# An antibody Fv against a DUF3805 domain

The target was a DUF3805 domain-containing protein from Gammaproteobacteria: MPIVHAPWWCLDIPDEWRAEEEDGAIVVVDPDDVGELCITVLRSEQGAVDVDALLEFSAELREQGHESKAACVAGLVGEYFAYQRDGESWREWFLAQEDALVIISYCCDAENESIDAAVIDEMLETFVLADNSEAAEPE

The starting binder was an antibody Fv: VH: QVQLVQSGAEVKKPGASVKVSCKASGYTFTDYLMHWVRQAPGQGLEWMGYINPGTGSAKYNEKFKGKATMTSDTSASTAYMELSSLRSDDTAVYYCARPEAPSAVAFAYWGQGTTVTVSS VL: DIVMTQSPSTLSASVGDRVTITCKASQSVLVHVAWYQQKPGKAPKLLISDASNLQSGVPSRFSGSGSGTEFTLTISSLQPDDFATYFCQQDVLYPATFGQGTKLEIK

Co-folded model of the target and the binder:
Amino acid sequence: MPIVHAPWWCLDIPDEWRAEEEDGAIVVVDPDDVGELCITVLRSEQGAVDVDALLEFSAELREQGHESKAACVAGLVGEYFAYQRDGESWREWFLAQEDALVIISYCCDAENESIDAAVIDEMLETFVLADNSEAAEPE
Amino acid sequence: QVQLVQSGAEVKKPGASVKVSCKASGYTFTDYLMHWVRQAPGQGLEWMGYINPGTGSAKYNEKFKGKATMTSDTSASTAYMELSSLRSDDTAVYYCARPEAPSAVAFAYWGQGTTVTVSS
Amino acid sequence: DIVMTQSPSTLSASVGDRVTITCKASQSVLVHVAWYQQKPGKAPKLLISDASNLQSGVPSRFSGSGSGTEFTLTISSLQPDDFATYFCQQDVLYPATFGQGTKLEIK
């Protein structure tokens, strides 16, 4: 599987999928343009990410009335939202590990909700975040 | 049906080490994190960390770094936790635990516990 | 680390009583609290996840509520099988942390 490399993390993506950097995020898309996966990693200068940070970045979703589930992805824990809006299916993760906040979204047309759902879940389990004390280039 | 079966009780002297096993059955072992939780006599529960059998990665509660080493053997569907340089305050029951689903965080399945007694 | 504090530490009650156990978090944990029951010599049993979601096979006399920093477990009509120790746990951030436990004893 091709590997997407970023300064502090990496992800395996399926063959023929592509990844591009946009505005500090990595955007991963399938060859048929079914949906779009977006990953942003933010590092806190204030030490470990806390619940206030999770609340801050998910505040708009909560204000819109969406409810989260506790979630674990690749050993990172945090908040998960799944909802439909304006004919689109949205899945959003707000995950923390140490000083890193990992924000992930997947969006597709609502009718396509199940097409790549399992592939997205499997891909996200390959996510690897570099430890700050072992800050090395991803392989 | 999901089942977690742990190794038997151990009595050790201070300074020794012990390796506790947790054999999993009834599910795909590599799809779930395996957590370890300890309970000292008459005390509450403490999360120690997990092993990811799919990747071989472990994450530890800072309190147990250097004390515990968590590993797995995917061919045996078995998770292990080794405790080193045992002291009397390592006397406890040690549990393995698994969430209900790969994405879940609360512990739905538990091993029966392994009592480790450290005495001189 | 997020500290979970249970009250009371020990509760004496009779069969048929309504009992309530409280768990307070040192900071907001949203709704991410689980409740466990443990009998002597046995592993904990998950009763409730996400503050109020009753696990499959758990009797409906058990219920949970709360958000933010304050959570409750309620047993509406105590049965003999319910005499045990109960633990809350936050699972929003690592390290996962448990309350110190509440021992529910027969009066």

The site combined helices, strands and loops. VL CDR-L1 and CDR-L3 covered target V51 and L55, while VH CDR-H3 lay along target A71 and C72. Nearby, VH Y50 hydrogen-bonded to the backbone of target G75, and VH K59 formed a salt bridge with target E98.

Numbering is sequential along each chain. All structures and outcomes here were predicted by a model, with no experimental check. Each design was built on the best so far, called the baseline.

## CDR-L3 and the surface around target V51

The first design paired VL L93→R with VL Y94→I and ranked lower than the start. The leucine had rested against target D50 and V51, and the tyrosine against target V77. The model could not place the variant reliably. Disturbing these largely nonpolar contacts may explain the loss, through either replacement.

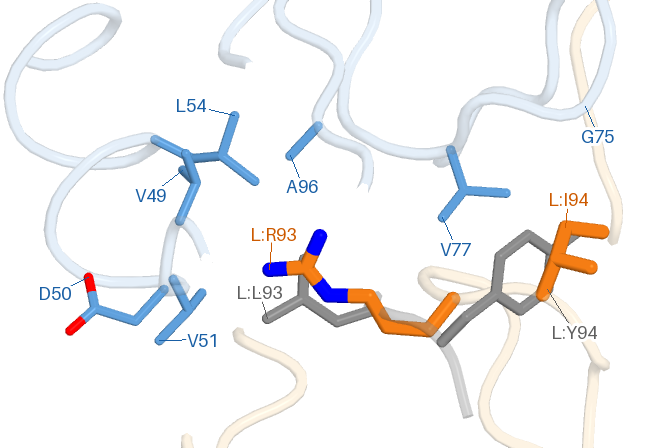
VL L93→R and Y94→I near target V51 and V77, with old side chains gray, new ones orange and target residues blue. Throughout, dashed lines are the polar contacts of just the one model drawn; the description keeps to bonds found in a majority of the models.

VL D91→E greatly improved predicted binding and became the baseline. Aspartate had only grazed target A70, whereas glutamate packed against it, suggesting that the extra methylene supplied useful reach at the same charge. Elsewhere, VH V105 gained contact with target V77, while VL H32 lost its hydrogen bond and packing with target E79.

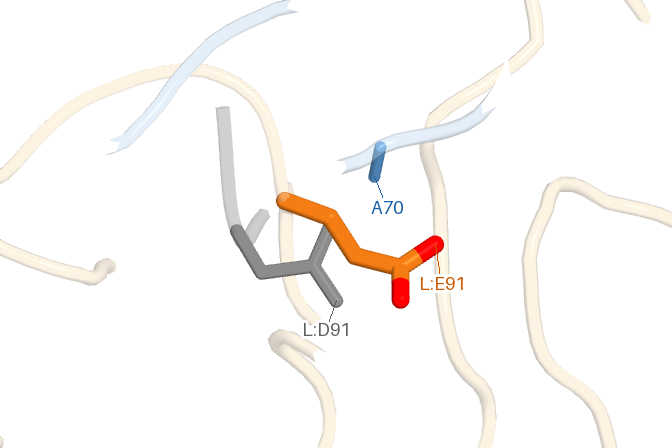
VL D91→E beside target A70.

With VL L93→D, the design ranked far lower. Leucine had touched target D50, V51 and L54, and no dependable pose emerged without it. A carboxylate probably suited neither the hydrophobic residues nor their acidic neighbour.

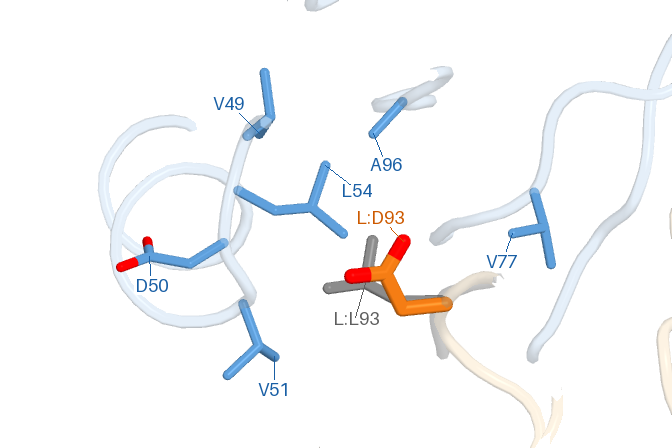
VL L93→D overlaid on the baseline pose, near target D50, V51 and L54.

Combining VL E91→D with VL V92→P sharply reduced predicted binding. The baseline residues had contacted target A70 and V51, respectively; the variant's placement was uncertain. Shortening VL 91 reversed the earlier gain, so proline's own effect was unclear.

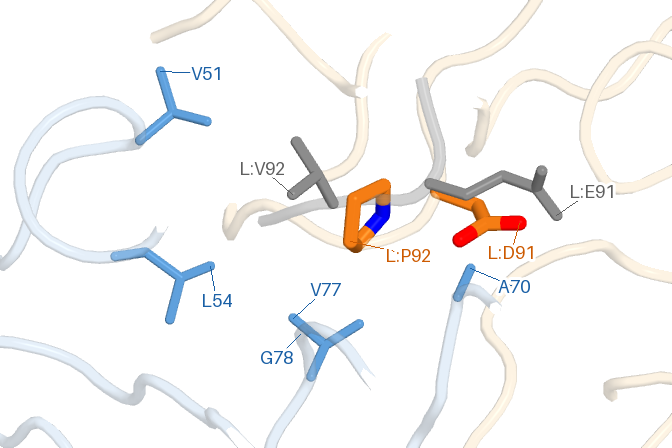
VL E91→D and V92→P on the baseline pose, near target V51, A70 and G78.

## The target stretch from K69 to V77

A design carrying VH S103→F and VL V92→R was much less likely to bind, by the model. Serine had shared a backbone hydrogen bond with target C72, and valine had packed against target V51. With no reliable structure, both aromatic bulk and a misplaced charge remained possible causes.

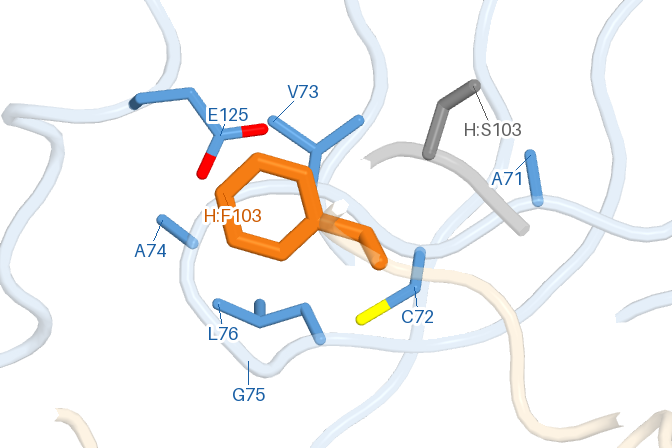
VH S103→F overlaid on the baseline pose, near target A71 and C72.

VH V105→M underperformed heavily in silico. Valine had nestled against target A70, A71 and V77, but the methionine design found no convincing fit. Both side chains are hydrophobic, so the likely problem was length or shape.

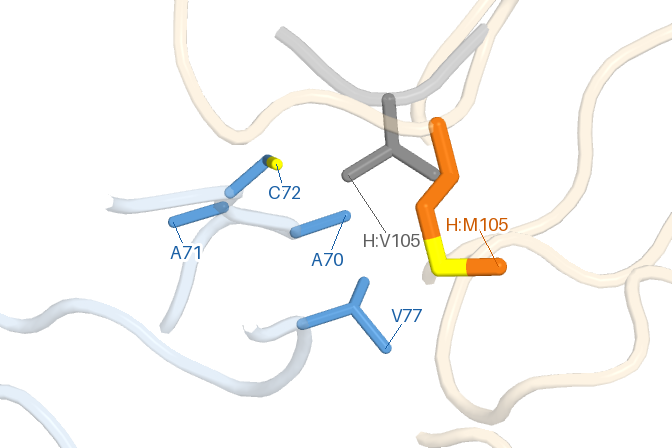
VH V105→M on the baseline pose, among target A70, A71 and V77.

Together, VH L33→F and VL D50→L ranked far lower. VH L33 had lain against target G75, and VL D50 had hydrogen-bonded to the backbone of target A70. The new contacts were uncertain, but a leucine side chain cannot make that bond, and phenylalanine may have crowded the loop.

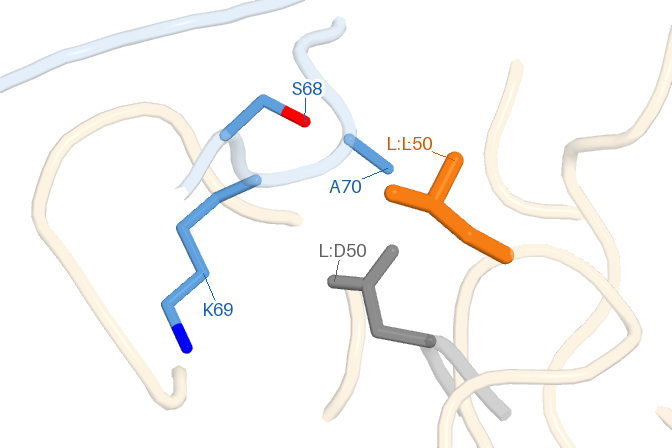
VL D50→L beside target S68, K69 and A70.

Pairing VH L33→F with VL D50→Y also greatly reduced predicted binding. The same contacts with target G75 and A70 were at stake, and the complex was again unresolved. Tyrosine can hydrogen-bond but is much larger than aspartate. The shared phenylalanine could equally have explained both losses.

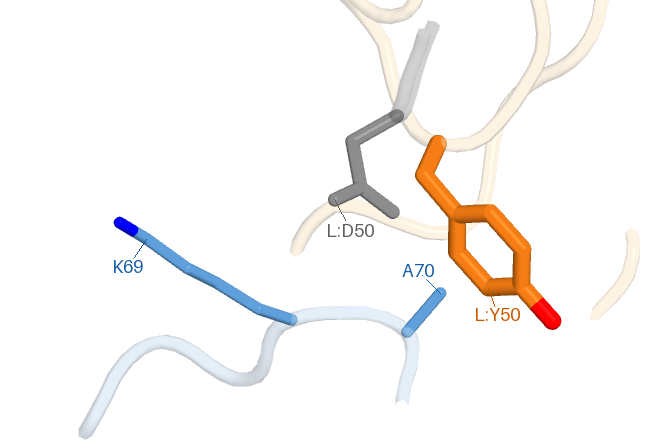
VL D50→Y beside target K69 and A70.

VL L93→V ranked far below the baseline. The model offered no trustworthy counterpart to leucine's packing against target D50, V51 and L54. Hydrophobicity alone seemed insufficient, perhaps because valine was too short to reach this patch.

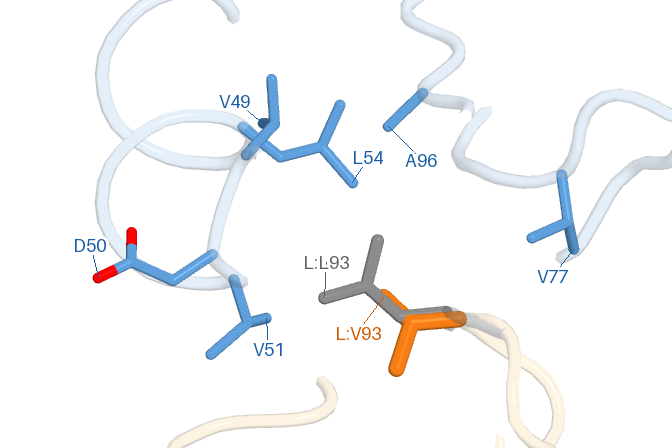
VL L93→V overlaid on the baseline pose, near target D50, V51 and L54.

The design with VH Y50→Q and VL D50→Q underperformed badly in silico. Tyrosine had packed against target G75 and hydrogen-bonded to its backbone and to target Q97, while aspartate had bonded to the target A70 backbone. No clear pose emerged, suggesting that glutamine's polarity could not substitute for the original geometry at one or both positions.

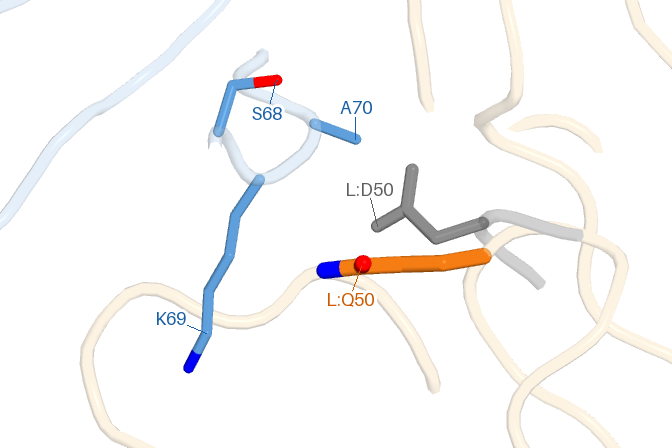
VL D50→Q beside target S68, K69 and A70.

VH L33→F with VH S103→R made binding much less likely, by the model. The original residues had met target G75 and C72, respectively, and the variant could not be positioned with confidence. Two larger side chains may have been too much for this loop, though neither was tested alone.

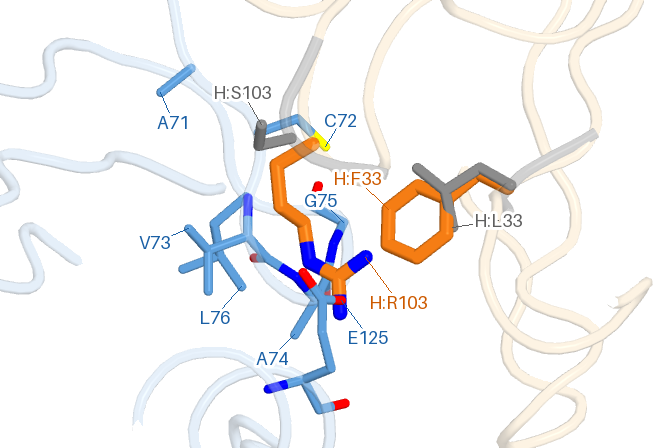
VH L33→F and S103→R on the baseline pose, near target C72 and G75.

## CDR-L1 and the VH loops

Predicted binding fell steeply with VH S57→Y and VL L30→G. Serine had made no consistent target contact, while leucine had leaned on target L55 and R62. The variant's pose was uncertain. Glycine may have cost packing or loosened CDR-L1, or tyrosine may have intruded.

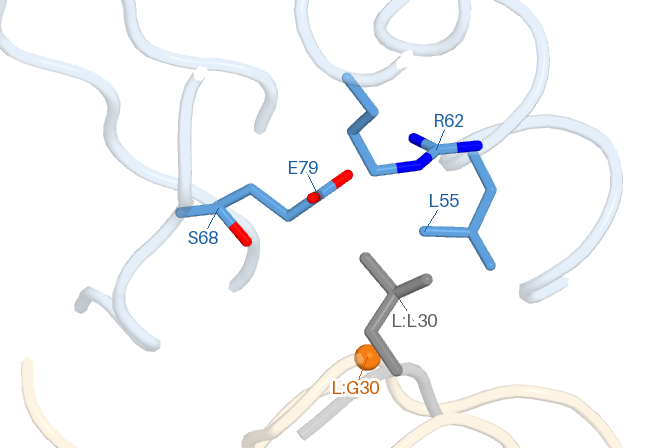
VL L30→G overlaid on the baseline pose, near target L55 and R62.

VH S103→D with VL L30→A ranked far higher and became the baseline. Aspartate kept the backbone hydrogen bond to target C72 and added a salt bridge to target K69. Alanine still touched target L55, though no longer R62.

Elsewhere, VL Q27 gained hydrogen bonds to target D50 and D52, and VL H32 regained its bond to target E79. Packing was lost between VH K59 and target Q97, and between VL L93 and target D50. The salt bridge was a plausible contributor, but the gain belonged to the pair of replacements.

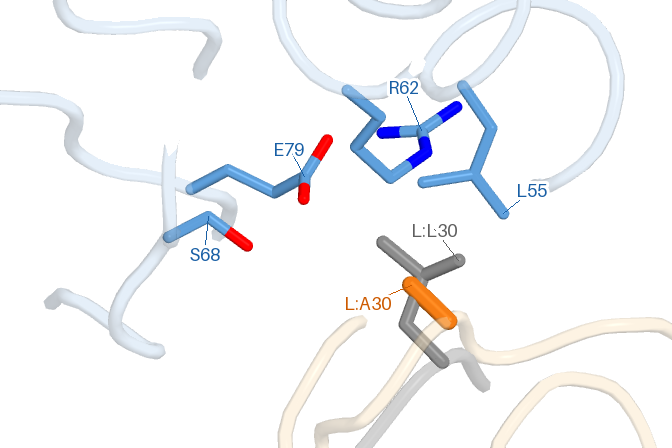
VL L30→A near target L55, R62 and E79.

A design combining VH V105→L and VL S28→T ranked far lower. Valine had packed against target A70, A71 and V77, whereas serine had merely brushed target V51, D52 and L55. No reliable pose was found. The result echoed methionine at VH 105, suggesting limited room, although threonine could have contributed.

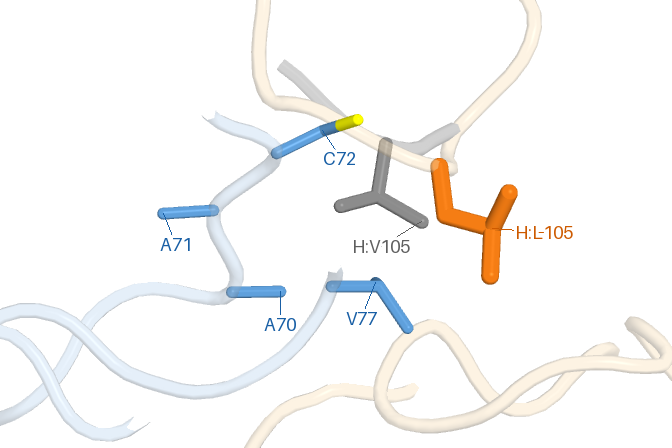
VH V105→L on the baseline pose, among target A70, A71 and V77.

VH D103→Y together with VL D50→S strongly reduced predicted binding. Both aspartates had engaged target K69, the first by a salt bridge and the second by packing, alongside their bonds to the target backbone. The new arrangement was uncertain, but removing two negative charges beside a lysine was plausibly costly.

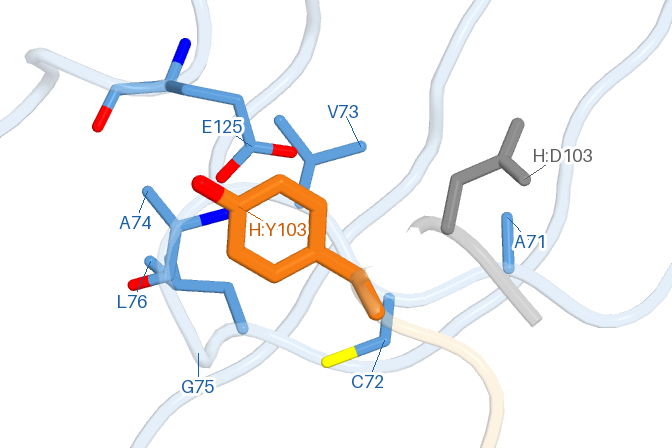
VH D103→Y overlaid on the baseline pose, near target A71 and C72.

## CDR-L3 between target V51 and V77

With VL Y94→L and VL A96→L, the design outperformed the baseline in silico and took its place. VL L94 kept tyrosine's contact with target V77, while VL 96 had no persistent target contact before or after. VH K59 regained packing against target Q97, and VL V92 lost its contact with target V51. These changes did not clearly explain the improvement.

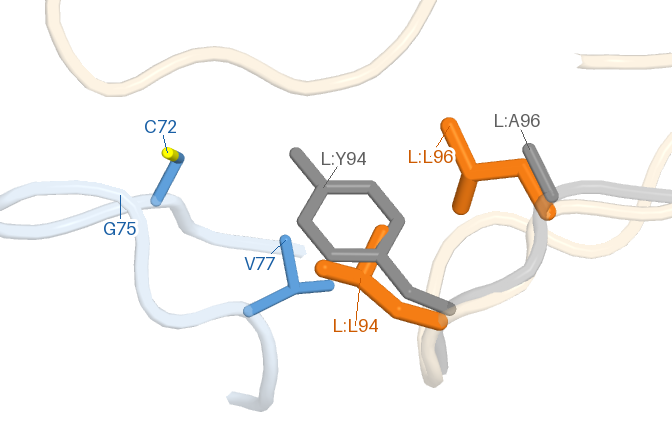
VL Y94→L and A96→L, shown with target C72, G75 and V77.

VH Y32→H with VL L93→F left predicted binding essentially unchanged, so the baseline stayed. Neither residue at VH 32 steadily touched the target. Where leucine had contacted target V51, phenylalanine spread across target V49, D50, V51, L54 and A96. The patch apparently had room for a ring, but broader contact brought this pair no net benefit.

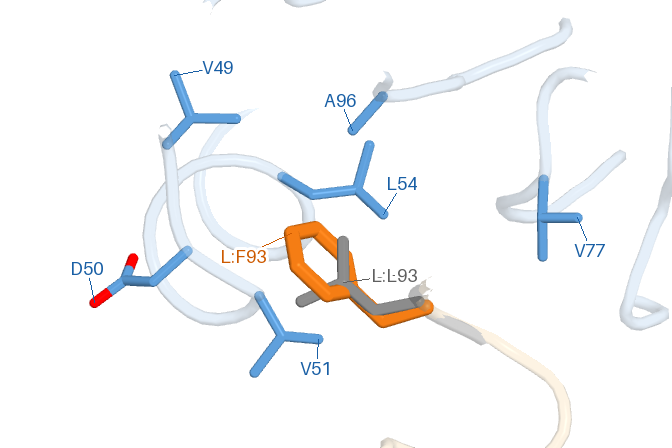
VL L93→F among target V49, D50, V51, L54 and A96.

## The whole interface

The best design carried VH S103→D with VL L30→A, D91→E, Y94→L and A96→L. It ranked far higher than the start, and its interface was predicted with confidence.

Its sequence was: VH: QVQLVQSGAEVKKPGASVKVSCKASGYTFTDYLMHWVRQAPGQGLEWMGYINPGTGSAKYNEKFKGKATMTSDTSASTAYMELSSLRSDDTAVYYCARPEAPDAVAFAYWGQGTTVTVSS VL: DIVMTQSPSTLSASVGDRVTITCKASQSVAVHVAWYQQKPGKAPKLLISDASNLQSGVPSRFSGSGSGTEFTLTISSLQPDDFATYFCQQEVLLPLTFGQGTKLEIK

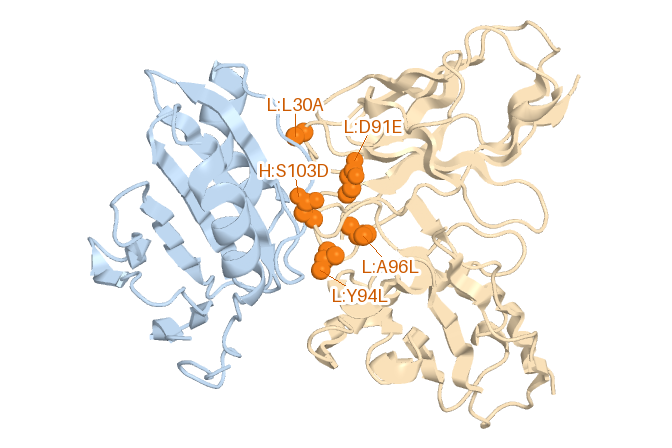
The final complex, with the target pale blue, the binder pale orange and side chains that differ from the start as orange spheres.

Along the target stretch from K69 to V77, the predictions favored backbone hydrogen bonds supported by acidic side chains. VH D103 paired with the target C72 backbone and bridged to K69, VL D50 bonded to the target A70 backbone, and VL E91 reached far enough to pack against that alanine. VL H32, VH Y50 and VH K59 added polar contacts with target E79, G75 and E98, respectively.

At the nonpolar contacts, they favored matched sizes: compact valine at VH 105, leucine or perhaps phenylalanine at VL 93 against target V51, and leucine at VL 94 against target V77. The support for VL L94 came only alongside VL L96, and that for VH D103 only alongside a small alanine at VL 30.

The clearest things to avoid were methionine at VH 105, a short or acidic residue at VL 93, and the shorter aspartate at VL 91. Paired replacements also argued, less directly, against bulky residues at VH 103, phenylalanine at VH 33, and giving up the aspartate at VL 50.